# Antibody edits against a bacterial ferredoxin

The target is a bacterial ferredoxin: MPYVITEPCIGVKDASCVDVCPVDCIHTADEAEMYYIDPDSCIDCSACVNVCPVDAIYSTYDMPAGQERFEEVNAAFFRDRP

The starting antibody Fv, numbered sequentially along each chain: VH: QVQLQESGPGLVKPSETLSLTCTVSGGSISSSRYWWGWIRQPPGKGLEWIGSIFYSGITLYNPSLKSRVTISVDTSKNQFSLKMNSMTAADTAVYYCARDSKYSRRTGYYGGSMELAYWGQGTLVTVSS VL: QSALTQPPSVSGAPGQRVAISCTGSSANLGRHKYVHWYQQLPRTAPKLLIYGNSNRPSGVPDRFSGSQSGTSASLVITGLQPEDEADYFCQSWDSSLSAFVFGTGTKVTVL

Folding the sequences together gives this model.
């Protein structure tokens, strides 16, 4: 079950999660409002969860109520990018 | 500067357990949020990743070795360790500890994935009767 | 059965250009995959030479360059010098093996 970055990351974009991902599956862009986890590359190690200062990161298994749309938000970021 | 040093026996008998420790100086395992790795190299051959440990204790293992490898961290001693059971002659190698580098985290490049910039000097472990 | 294959050796005269290939698969090279390169001088630990396909750490001369295209990567040394005689390894994450993998290694000989 891949991990997902959720709403608290919007407007914060703290890079602590990027710094610790062992497979470099967490990305953003200058125009993007948050960081995104690539669900196809995520290895489910959970290292990123406790380094996020706004507690934005969850497994798809433990998604908070109201945050389910972010599963698609994360995945969509990678589908149309080179 | 961060420095890493392997310590442990240079000779192990077949079927016995290898135990190695990497001592970290010039930096703190607990405050640095890095991945710490074990890599080996049989004499005259290539490099093999054994496994890595995050400062919190989260581990990743090479699946080809996972059944007989344990990596642990002791943040109070600023050390991490490798234990490898059931040693055979094929396990004779130089064993290295290493830390990732966390180069460039800017948009457009993402270099946080296990590029290893800090290495110990290595220790030869020979498996012999 | 090696996930990343390199030529066993390449050679060149001082001042020449040599290139070292690293051939893989979509599981370890390609989209959203990054290759790193290491130089290993005799009887020493590997030294990180190139990270993230093409970036040089501080202290690495600009005559070393890296690139990645498709499921292959390349390390190029221009202006070859005697001190470049070493073994060179590529490295990436292999998603099918669930492991970090190193290439088979290339010995560079300076003639």
């Amino acid at each position: 079950m891949p991990y997902v970055i959720t709403e608290p990351c919007i407007g914060v974009k703290d890079a602590s999660c990027v710094d610790v991902c062992p497979v470099d599956c967490i990305h953003t862009a200058d125009e993007a409002e948050m960081y995104y986890i690539d669900p196809d590359s995520c290895i489910d190690c959970s290292a990123c969860v406790n380094v996020c200062p706004v507690d934005a990161i969850y497994s798809t298994y433990d998604m908070p109520a109201g945050q389910e749309r972010f599963e698609e938000v994360n995945a969509a970021f990678f589908r149309d990018r080179p | 500067q961060v420095q890493l040093q392997e310590s442990g026996p240079g000779l192990v008998k077949p079927s016995e357990t290898l135990s190695l420790t990497c001592t970290v100086s010039g930096g703190s395992i607990s405050s640095s949020r890095y991945w710490w790795g074990w890599i080996r190299q049989p004499p005259g051959k290539g490099l093999e990743w054994i496994g890595s440990i995050f400062y919190s204790g989260i581990t990743l293992y090479n699946p080809s070795l996972k059944s007989r490898v344990t990596i642990s961290v002791d943040t109070s001693k600023n050390q991490f360790s490798l234990k490898m059971n059931s040693m055979t002659a094929a396990d004779t190698a130089v064993y290295y500890c290493a830390r990732d580098s966390k180069y460039s985290r800017r948009t457009g490049y993402y270099g946080g994935s296990m590029e290893l910039a800090y290495w110990g000097q290595g220790t030869l472990v020979t498996v012999s009767s | 059965q090696s996930a990343l294959t390199q030529p066993p050796s390449v050679s060149g005269a001082p001042g020449q250009r040599v290139a070292i290939s690293c051939t893989g698969s979509s599981a370890n090279l390609g989209r959203h995959k990054y290759v790193h390169w290491y130089q290993q001088l005799p009887r020493t630990a590997p030294k990180l030479l190139i990270y993230g396909n093409s970036n040089r750490p501080s202290g690495v001369p600009d005559r070393f360059s890296g690139s990645q295209s498709g499921t292959s990567a390349s390390l190029v040394i221009t202006g070859l010098q005697p001190e470049d005689e070493a073994d060179y390894f590529c490295q990436s994450w292999d998603s099918s093996l669930s492991a970090f993998v190193f290439g088979t290694g290339t010995k560079v000989t300076v003639l």

Every structure and binding outcome here is a computational prediction, not a measured result.

## CDR-H2 and the hydrophobic contacts

What is the expected effect of heavy-chain I58V and L60M on binding?

Result: They are expected to diminish it greatly. In CDR-H2, I58 rests against target C45 and A47, and L60 against target P22 and I43. The mutant cannot be placed reliably on the target, suggesting that this nonpolar patch is sensitive to side-chain shape.

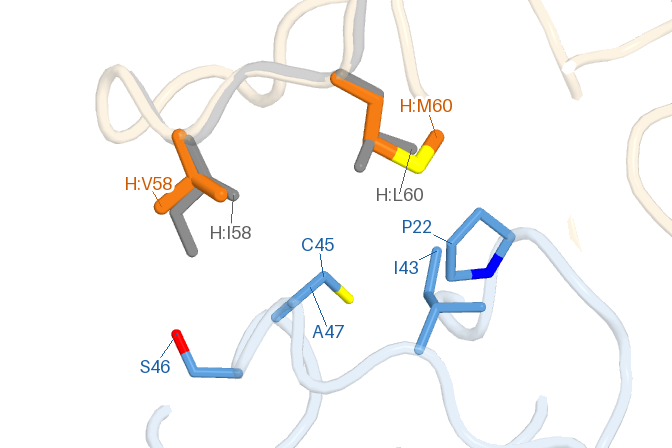
Heavy-chain I58V and L60M are overlaid on the earlier pose near target P22, I43, C45 and A47, with old side chains gray, new ones orange and target residues blue. Here and below, any dashes link polar atoms that lie close in one sampled model; a bond that most other predictions lack is treated as absent in the text.

Suppose heavy-chain W36Y and light-chain W93Y are present. Is poorer binding predicted?

Result: No, better binding is predicted, and both edits join the parent sequence. Position 36 in CDR-H1 has no lasting target contact either way. In CDR-L3, Y93 covers target V23 and I43 as tryptophan does, while heavy-chain I58 loses target C45. The smaller ring evidently suffices, but the contacts do not explain the gain.

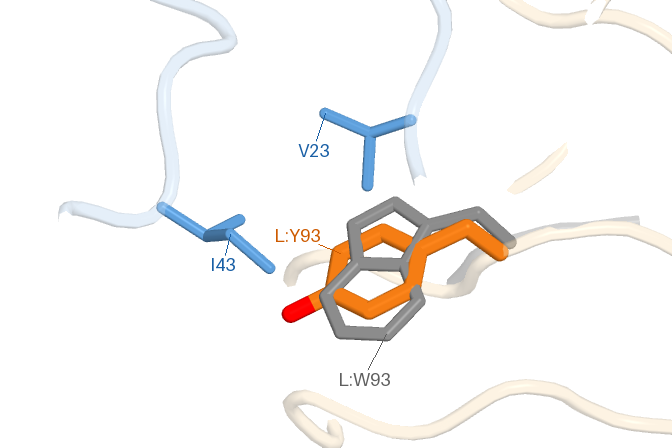
Light-chain W93Y is shown with target V23 and I43.

Does the heavy-chain R33P and I58G mutant show enhanced predicted affinity over the parent sequence?

Result: No, diminished. In CDR-H1, P33 keeps arginine's contact with target V51 and adds V20, but G58 has no side chain to reach target A47. Lost packing or altered loop shape could be responsible.

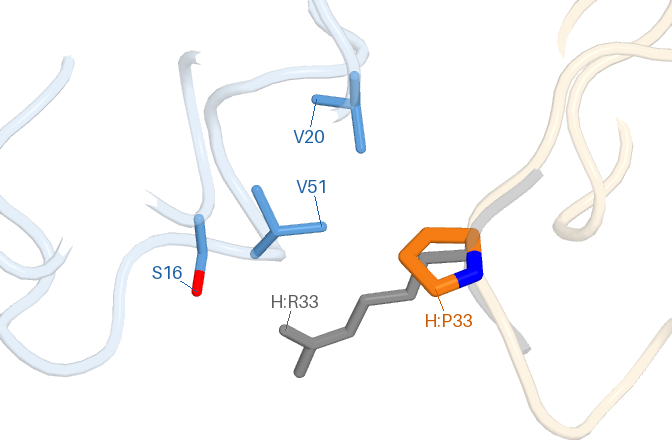
Heavy-chain R33P is shown with target S16, V20 and V51.

## CDR-H3 and the light-chain aromatics

Say whether heavy-chain R105A and Y109R hurt or help predicted binding.

Result: Neither, so the parent sequence stays. In CDR-H3, R105 only grazes target V18 and D19, and alanine still grazes D19. R109 drops tyrosine's faint contact with target H27. Such marginal contacts seem dispensable.

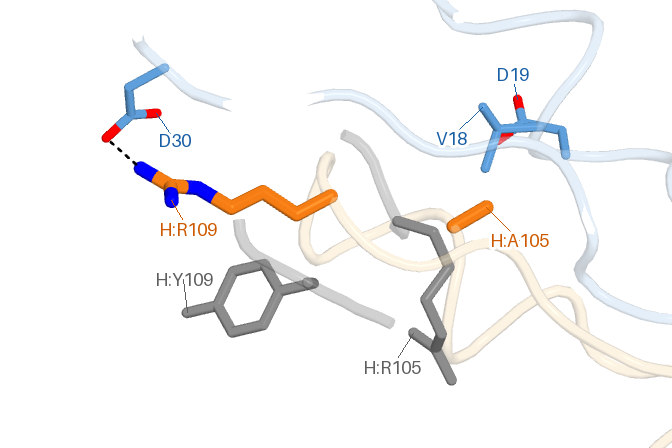
Heavy-chain R105A and Y109R are shown with target V18, D19 and D30.

How are heavy-chain Y55W and light-chain Y34F expected to affect binding?

Result: They are expected to diminish it. Y55 in CDR-H2 brushes target V51, Y34 in CDR-L1 lies against target D24, and neither replacement holds a contact. The antibody shifts, with heavy-chain R33 and F54 moving from target V51 and A47 toward D19. Tyrosine's hydroxyl may suit the acidic D24 better than a bare ring does.

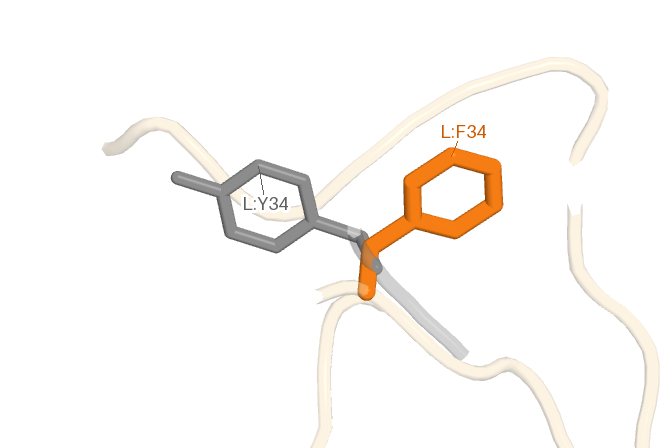
Light-chain Y34F is shown with the old binder overlaid on the new pose and no target residue close enough to draw.

With heavy-chain Y109W and light-chain Y34W, would the model predict a poorer binder?

Result: Yes, a much poorer one. The tryptophans lose the tyrosines' contacts with target H27 and D24, respectively. The pose again moves away from target V51 and A47, and a new salt bridge from heavy-chain R33 to target D19 does not compensate. Both shifted mutants lack light-chain Y34, which may help set the orientation.

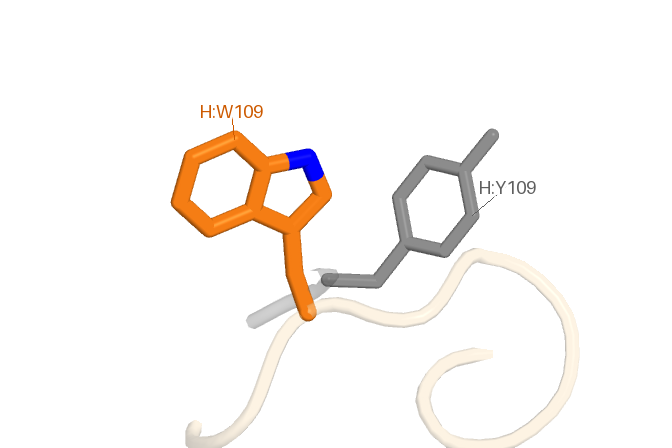
Heavy-chain Y109W is shown with the old binder overlaid on the new pose and no target residue close enough to draw.

Is predicted affinity enhanced by heavy-chain G112S and light-chain F100W?

Result: No, it is diminished. In CDR-H3, G112 skims target D24, and serine also skims P22 and V23. In CDR-L3, W100 keeps target P22 and adds I43. The salt bridge to target D19 passes from heavy-chain R106 to R105. Despite the extra contacts, the added bulk may disturb the neighboring loops.

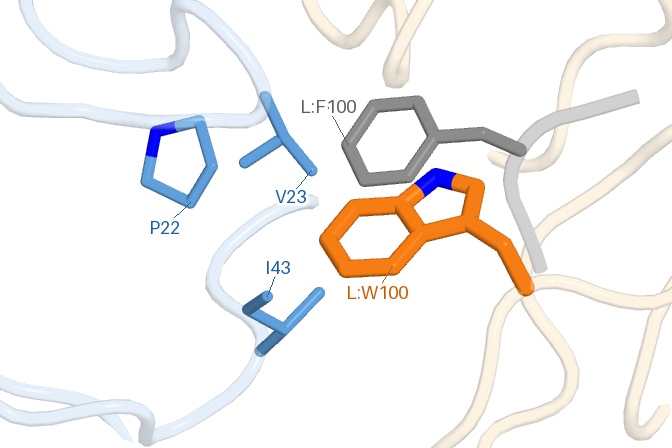
Light-chain F100W is shown with target P22, V23 and I43.

Do heavy-chain Y109R and S113Y hurt or help in the model?

Result: They hurt. R109 again loses target H27. In CDR-H3, S113 lightly touches target C21 and P22, whereas tyrosine presses on V23, and light-chain Y34 loses target D24. Because Y109R also appears in a neutral mutant, crowding by Y113 is the likelier cause.

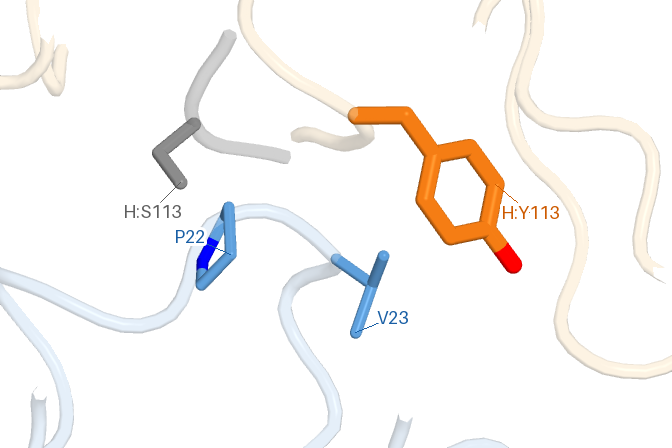
Heavy-chain S113Y is shown with target P22 and V23, the old binder overlaid on the new pose.

## Across the heavy-chain loops

What effect on binding is expected from heavy-chain W35F and F54N?

Result: A large loss is expected. W35 in CDR-H1 hydrogen-bonds to the backbone of target V20 and contacts P22 and A47, while F54 in CDR-H2 covers target V20 and A47. The model finds no dependable pose for the mutant. Phenylalanine lacks tryptophan's NH donor and asparagine is polar, so either edit could undermine this patch.

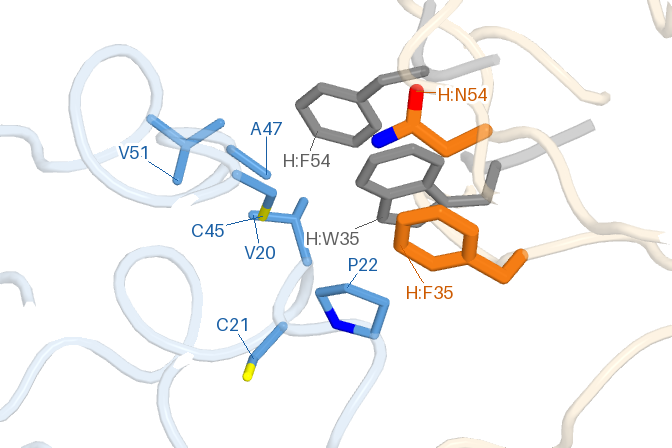
Heavy-chain W35F and F54N are shown with target V20, P22, C45 and A47.

Suppose the heavy chain carries L60E and Y110S. Does predicted binding become poorer?

Result: Yes, far poorer, and the mutant's placement is uncertain. Glutamate brings a charge where leucine meets the nonpolar target P22 and I43, and serine removes the CDR-H3 ring that lies against target H27. Both are plausible costs.

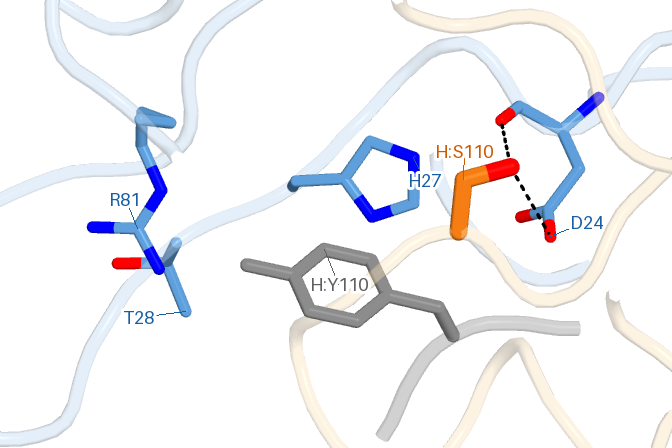
Heavy-chain Y110S is shown with target D24, H27, T28 and R81.

Does the heavy-chain R33I and G111L mutant have enhanced computed affinity?

Result: No, diminished. I33 trades target V51 for V20. In CDR-H3, the backbone of G111 hydrogen-bonds to target D24, which leucine only grazes. Glycine's flexibility may be what permits that bond.

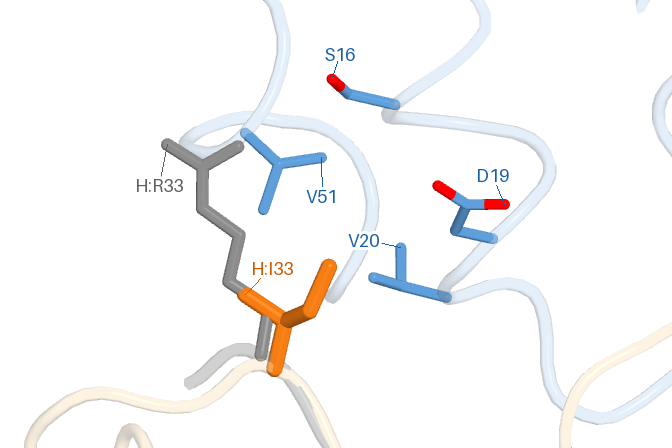
Heavy-chain R33I is shown with target S16, D19, V20 and V51.

Say whether heavy-chain Y103L and S104G are predicted to hurt or help binding.

Result: They are predicted to help, and both enter the parent sequence. In CDR-H3, neither residue at 103 holds a target contact, and G104 gives up serine's slight touch on target D19. Heavy-chain Y109 now settles against target H27, so the benefit may come indirectly through loop shape.

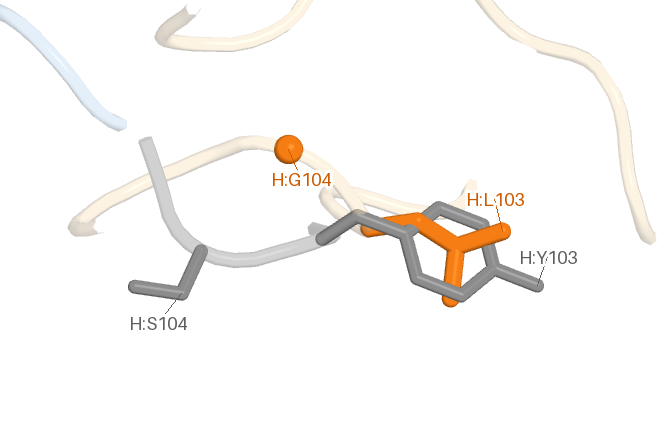
Heavy-chain Y103L and S104G are shown with the old binder overlaid on the new pose and no target residue close enough to draw.

## CDR-L1 and the target's C-terminus

What is the expected effect of heavy-chain L60V and light-chain R31K?

Result: Binding is expected to fall sharply. The shorter V60 keeps target I43 but loses P22. In CDR-L1, R31 hydrogen-bonds to the backbone of target F78, R81 and P82, whereas lysine merely rests against P82. Charge alone apparently cannot replace arginine's fan of donors, though V60 may share the cost.

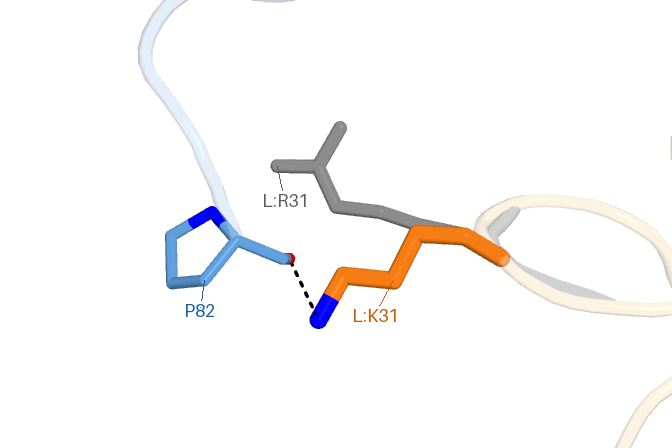
Light-chain R31K is shown with target P82, the old binder overlaid on the new pose.

Suppose heavy-chain E115A and light-chain H32Y are introduced. Is the modelled binder poorer?

Result: Yes, much poorer. Position 115 in CDR-H3 has no stable target contact before or after. In CDR-L1, H32 skims target D38, S41 and P82, while tyrosine leans on S41 and I43. The pose shifts, pulling heavy-chain W35 off target C45 and A47, which may explain the loss.

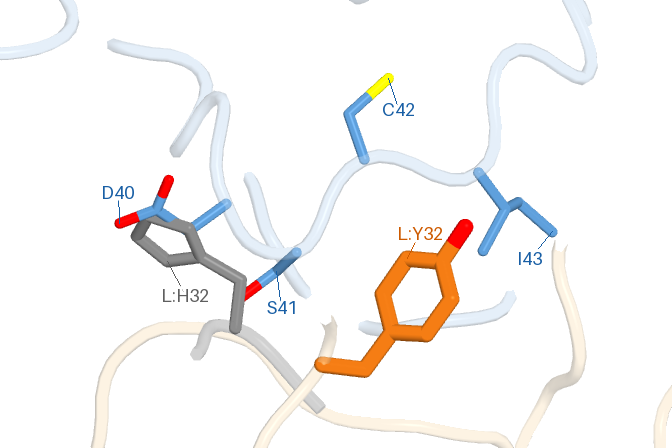
Light-chain H32Y is shown with target D40, S41, C42 and I43, the old binder overlaid on the new pose.

Do heavy-chain R106K and light-chain R31F enhance predicted affinity?

Result: No, they diminish it. In CDR-H3, K106 loses arginine's salt bridge to target D19. F31 still touches target P82 but cannot donate the hydrogen bonds to the target's tail. Either polar loss could matter.

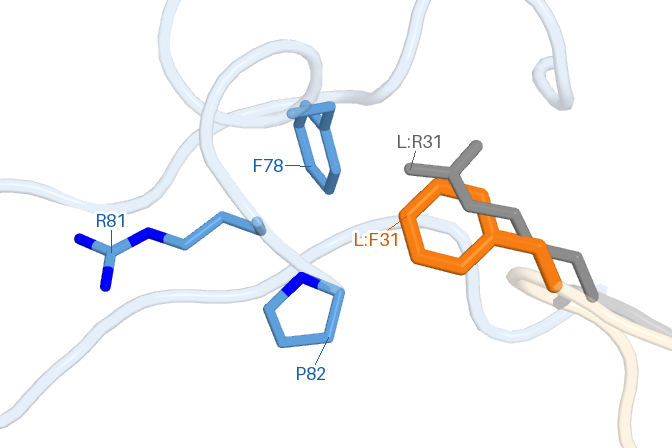
Light-chain R31F is shown with target F78, R81 and P82.

Are heavy-chain F54L and light-chain H32Y predicted to hurt or help?

Result: Neither, and the parent sequence is kept. L54 retains target V20 but loses A47. Y32 goes beyond histidine's faint contacts, meeting target V23 and S41 and hydrogen-bonding to the S41 backbone. These changes may cancel. Since H32Y is tolerated here, suspicion for the earlier loss falls on heavy-chain E115A, which may disturb CDR-H3.

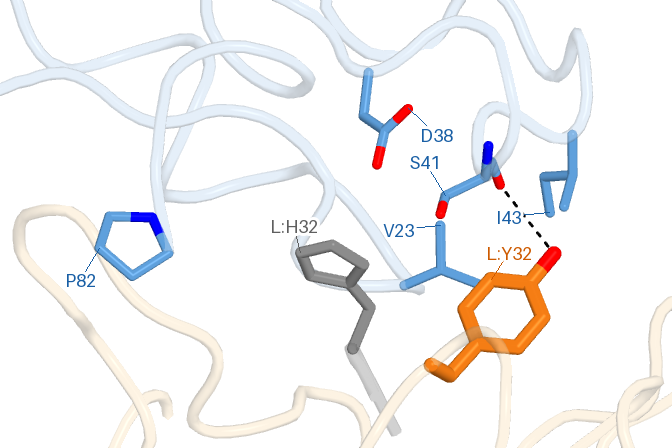
Light-chain H32Y is shown with target V23, D38, S41, I43 and P82.

## CDR-H2 with CDR-H3

How is binding expected to respond to heavy-chain I58L and R105N?

Result: Essentially no effect is expected, so neither edit is kept. L58 reaches target A47 as isoleucine does, and position 105 has no persistent contact either way. Heavy-chain K102 and M114 gain hydrogen bonds to the backbone of target C21 and P22, perhaps offsetting contacts lost by heavy-chain L60 and Y109.

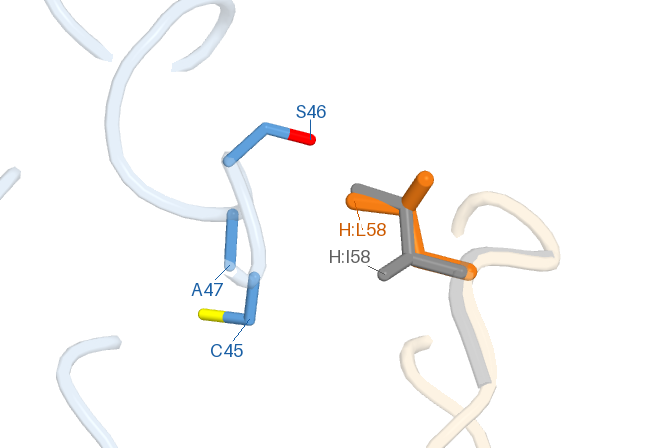
Heavy-chain I58L is shown with target C45, S46 and A47.

Would heavy-chain I58V and G111Y make a poorer binder in the model?

Result: Yes, a far poorer one. V58 contacts target C45 instead of A47. Y111 meets target V18 but loses the backbone hydrogen bond to D24. This again suggests that 111 favors glycine, although I58V also appears in another mutant predicted to be much weaker.

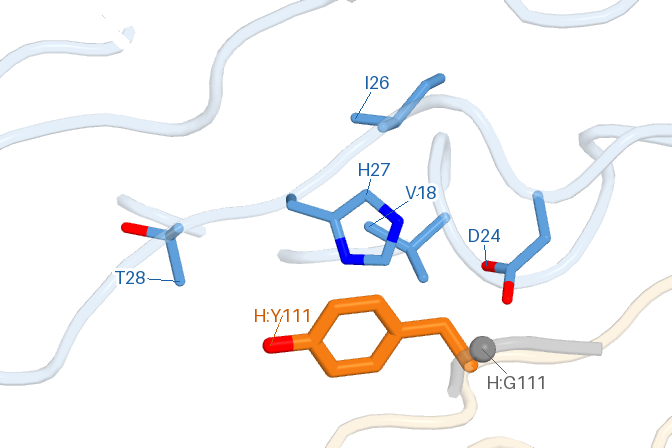
Heavy-chain G111Y is shown with target V18, D24, I26, H27 and T28.

## What this target wants from a binder

The best design carries heavy-chain W36Y, Y103L and S104G with light-chain W93Y. It is predicted to bind far better than the start, with moderate confidence in its modelled interface.

Its sequence is: VH: QVQLQESGPGLVKPSETLSLTCTVSGGSISSSRYWYGWIRQPPGKGLEWIGSIFYSGITLYNPSLKSRVTISVDTSKNQFSLKMNSMTAADTAVYYCARDSKLGRRTGYYGGSMELAYWGQGTLVTVSS VL: QSALTQPPSVSGAPGQRVAISCTGSSANLGRHKYVHWYQQLPRTAPKLLIYGNSNRPSGVPDRFSGSQSGTSASLVITGLQPEDEADYFCQSYDSSLSAFVFGTGTKVTVL

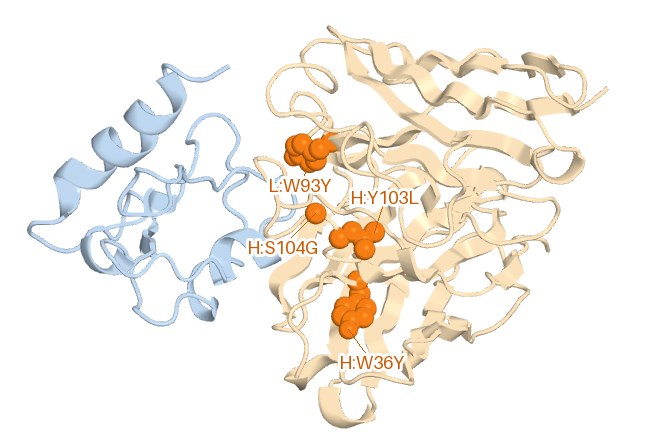
The final complex shows the target in pale blue, the binder in pale orange and side chains that differ from the start as orange spheres.

Because the edits come in pairs, single-position preferences are inferences. The predictions favor a close nonpolar fit over target V20, P22, V23, I43, C45 and A47. The heavy chain supplies W35 with its hydrogen bond, phenylalanine or perhaps leucine at 54, isoleucine or leucine at 58, and L60. The light chain adds Y93 and F100.

Around this patch, they favor light-chain R31 for the target's C-terminal backbone and tyrosine at light-chain 34. On the heavy chain, they favor R33 against target V51, R106 for target D19, G111 for target D24, and tyrosines at 109 and 110 near target H27, although 109 can tolerate arginine and 105 is permissive.

The predictions disfavor shortening heavy-chain 58, replacing L60 or E115, adding bulk at heavy-chain 111 to 113 or light-chain 100, and swapping heavy-chain R106 or light-chain R31 for lysine. Extra contacts alone do not signal improvement: both favored mutants use smaller side chains, mostly at positions with little direct target contact.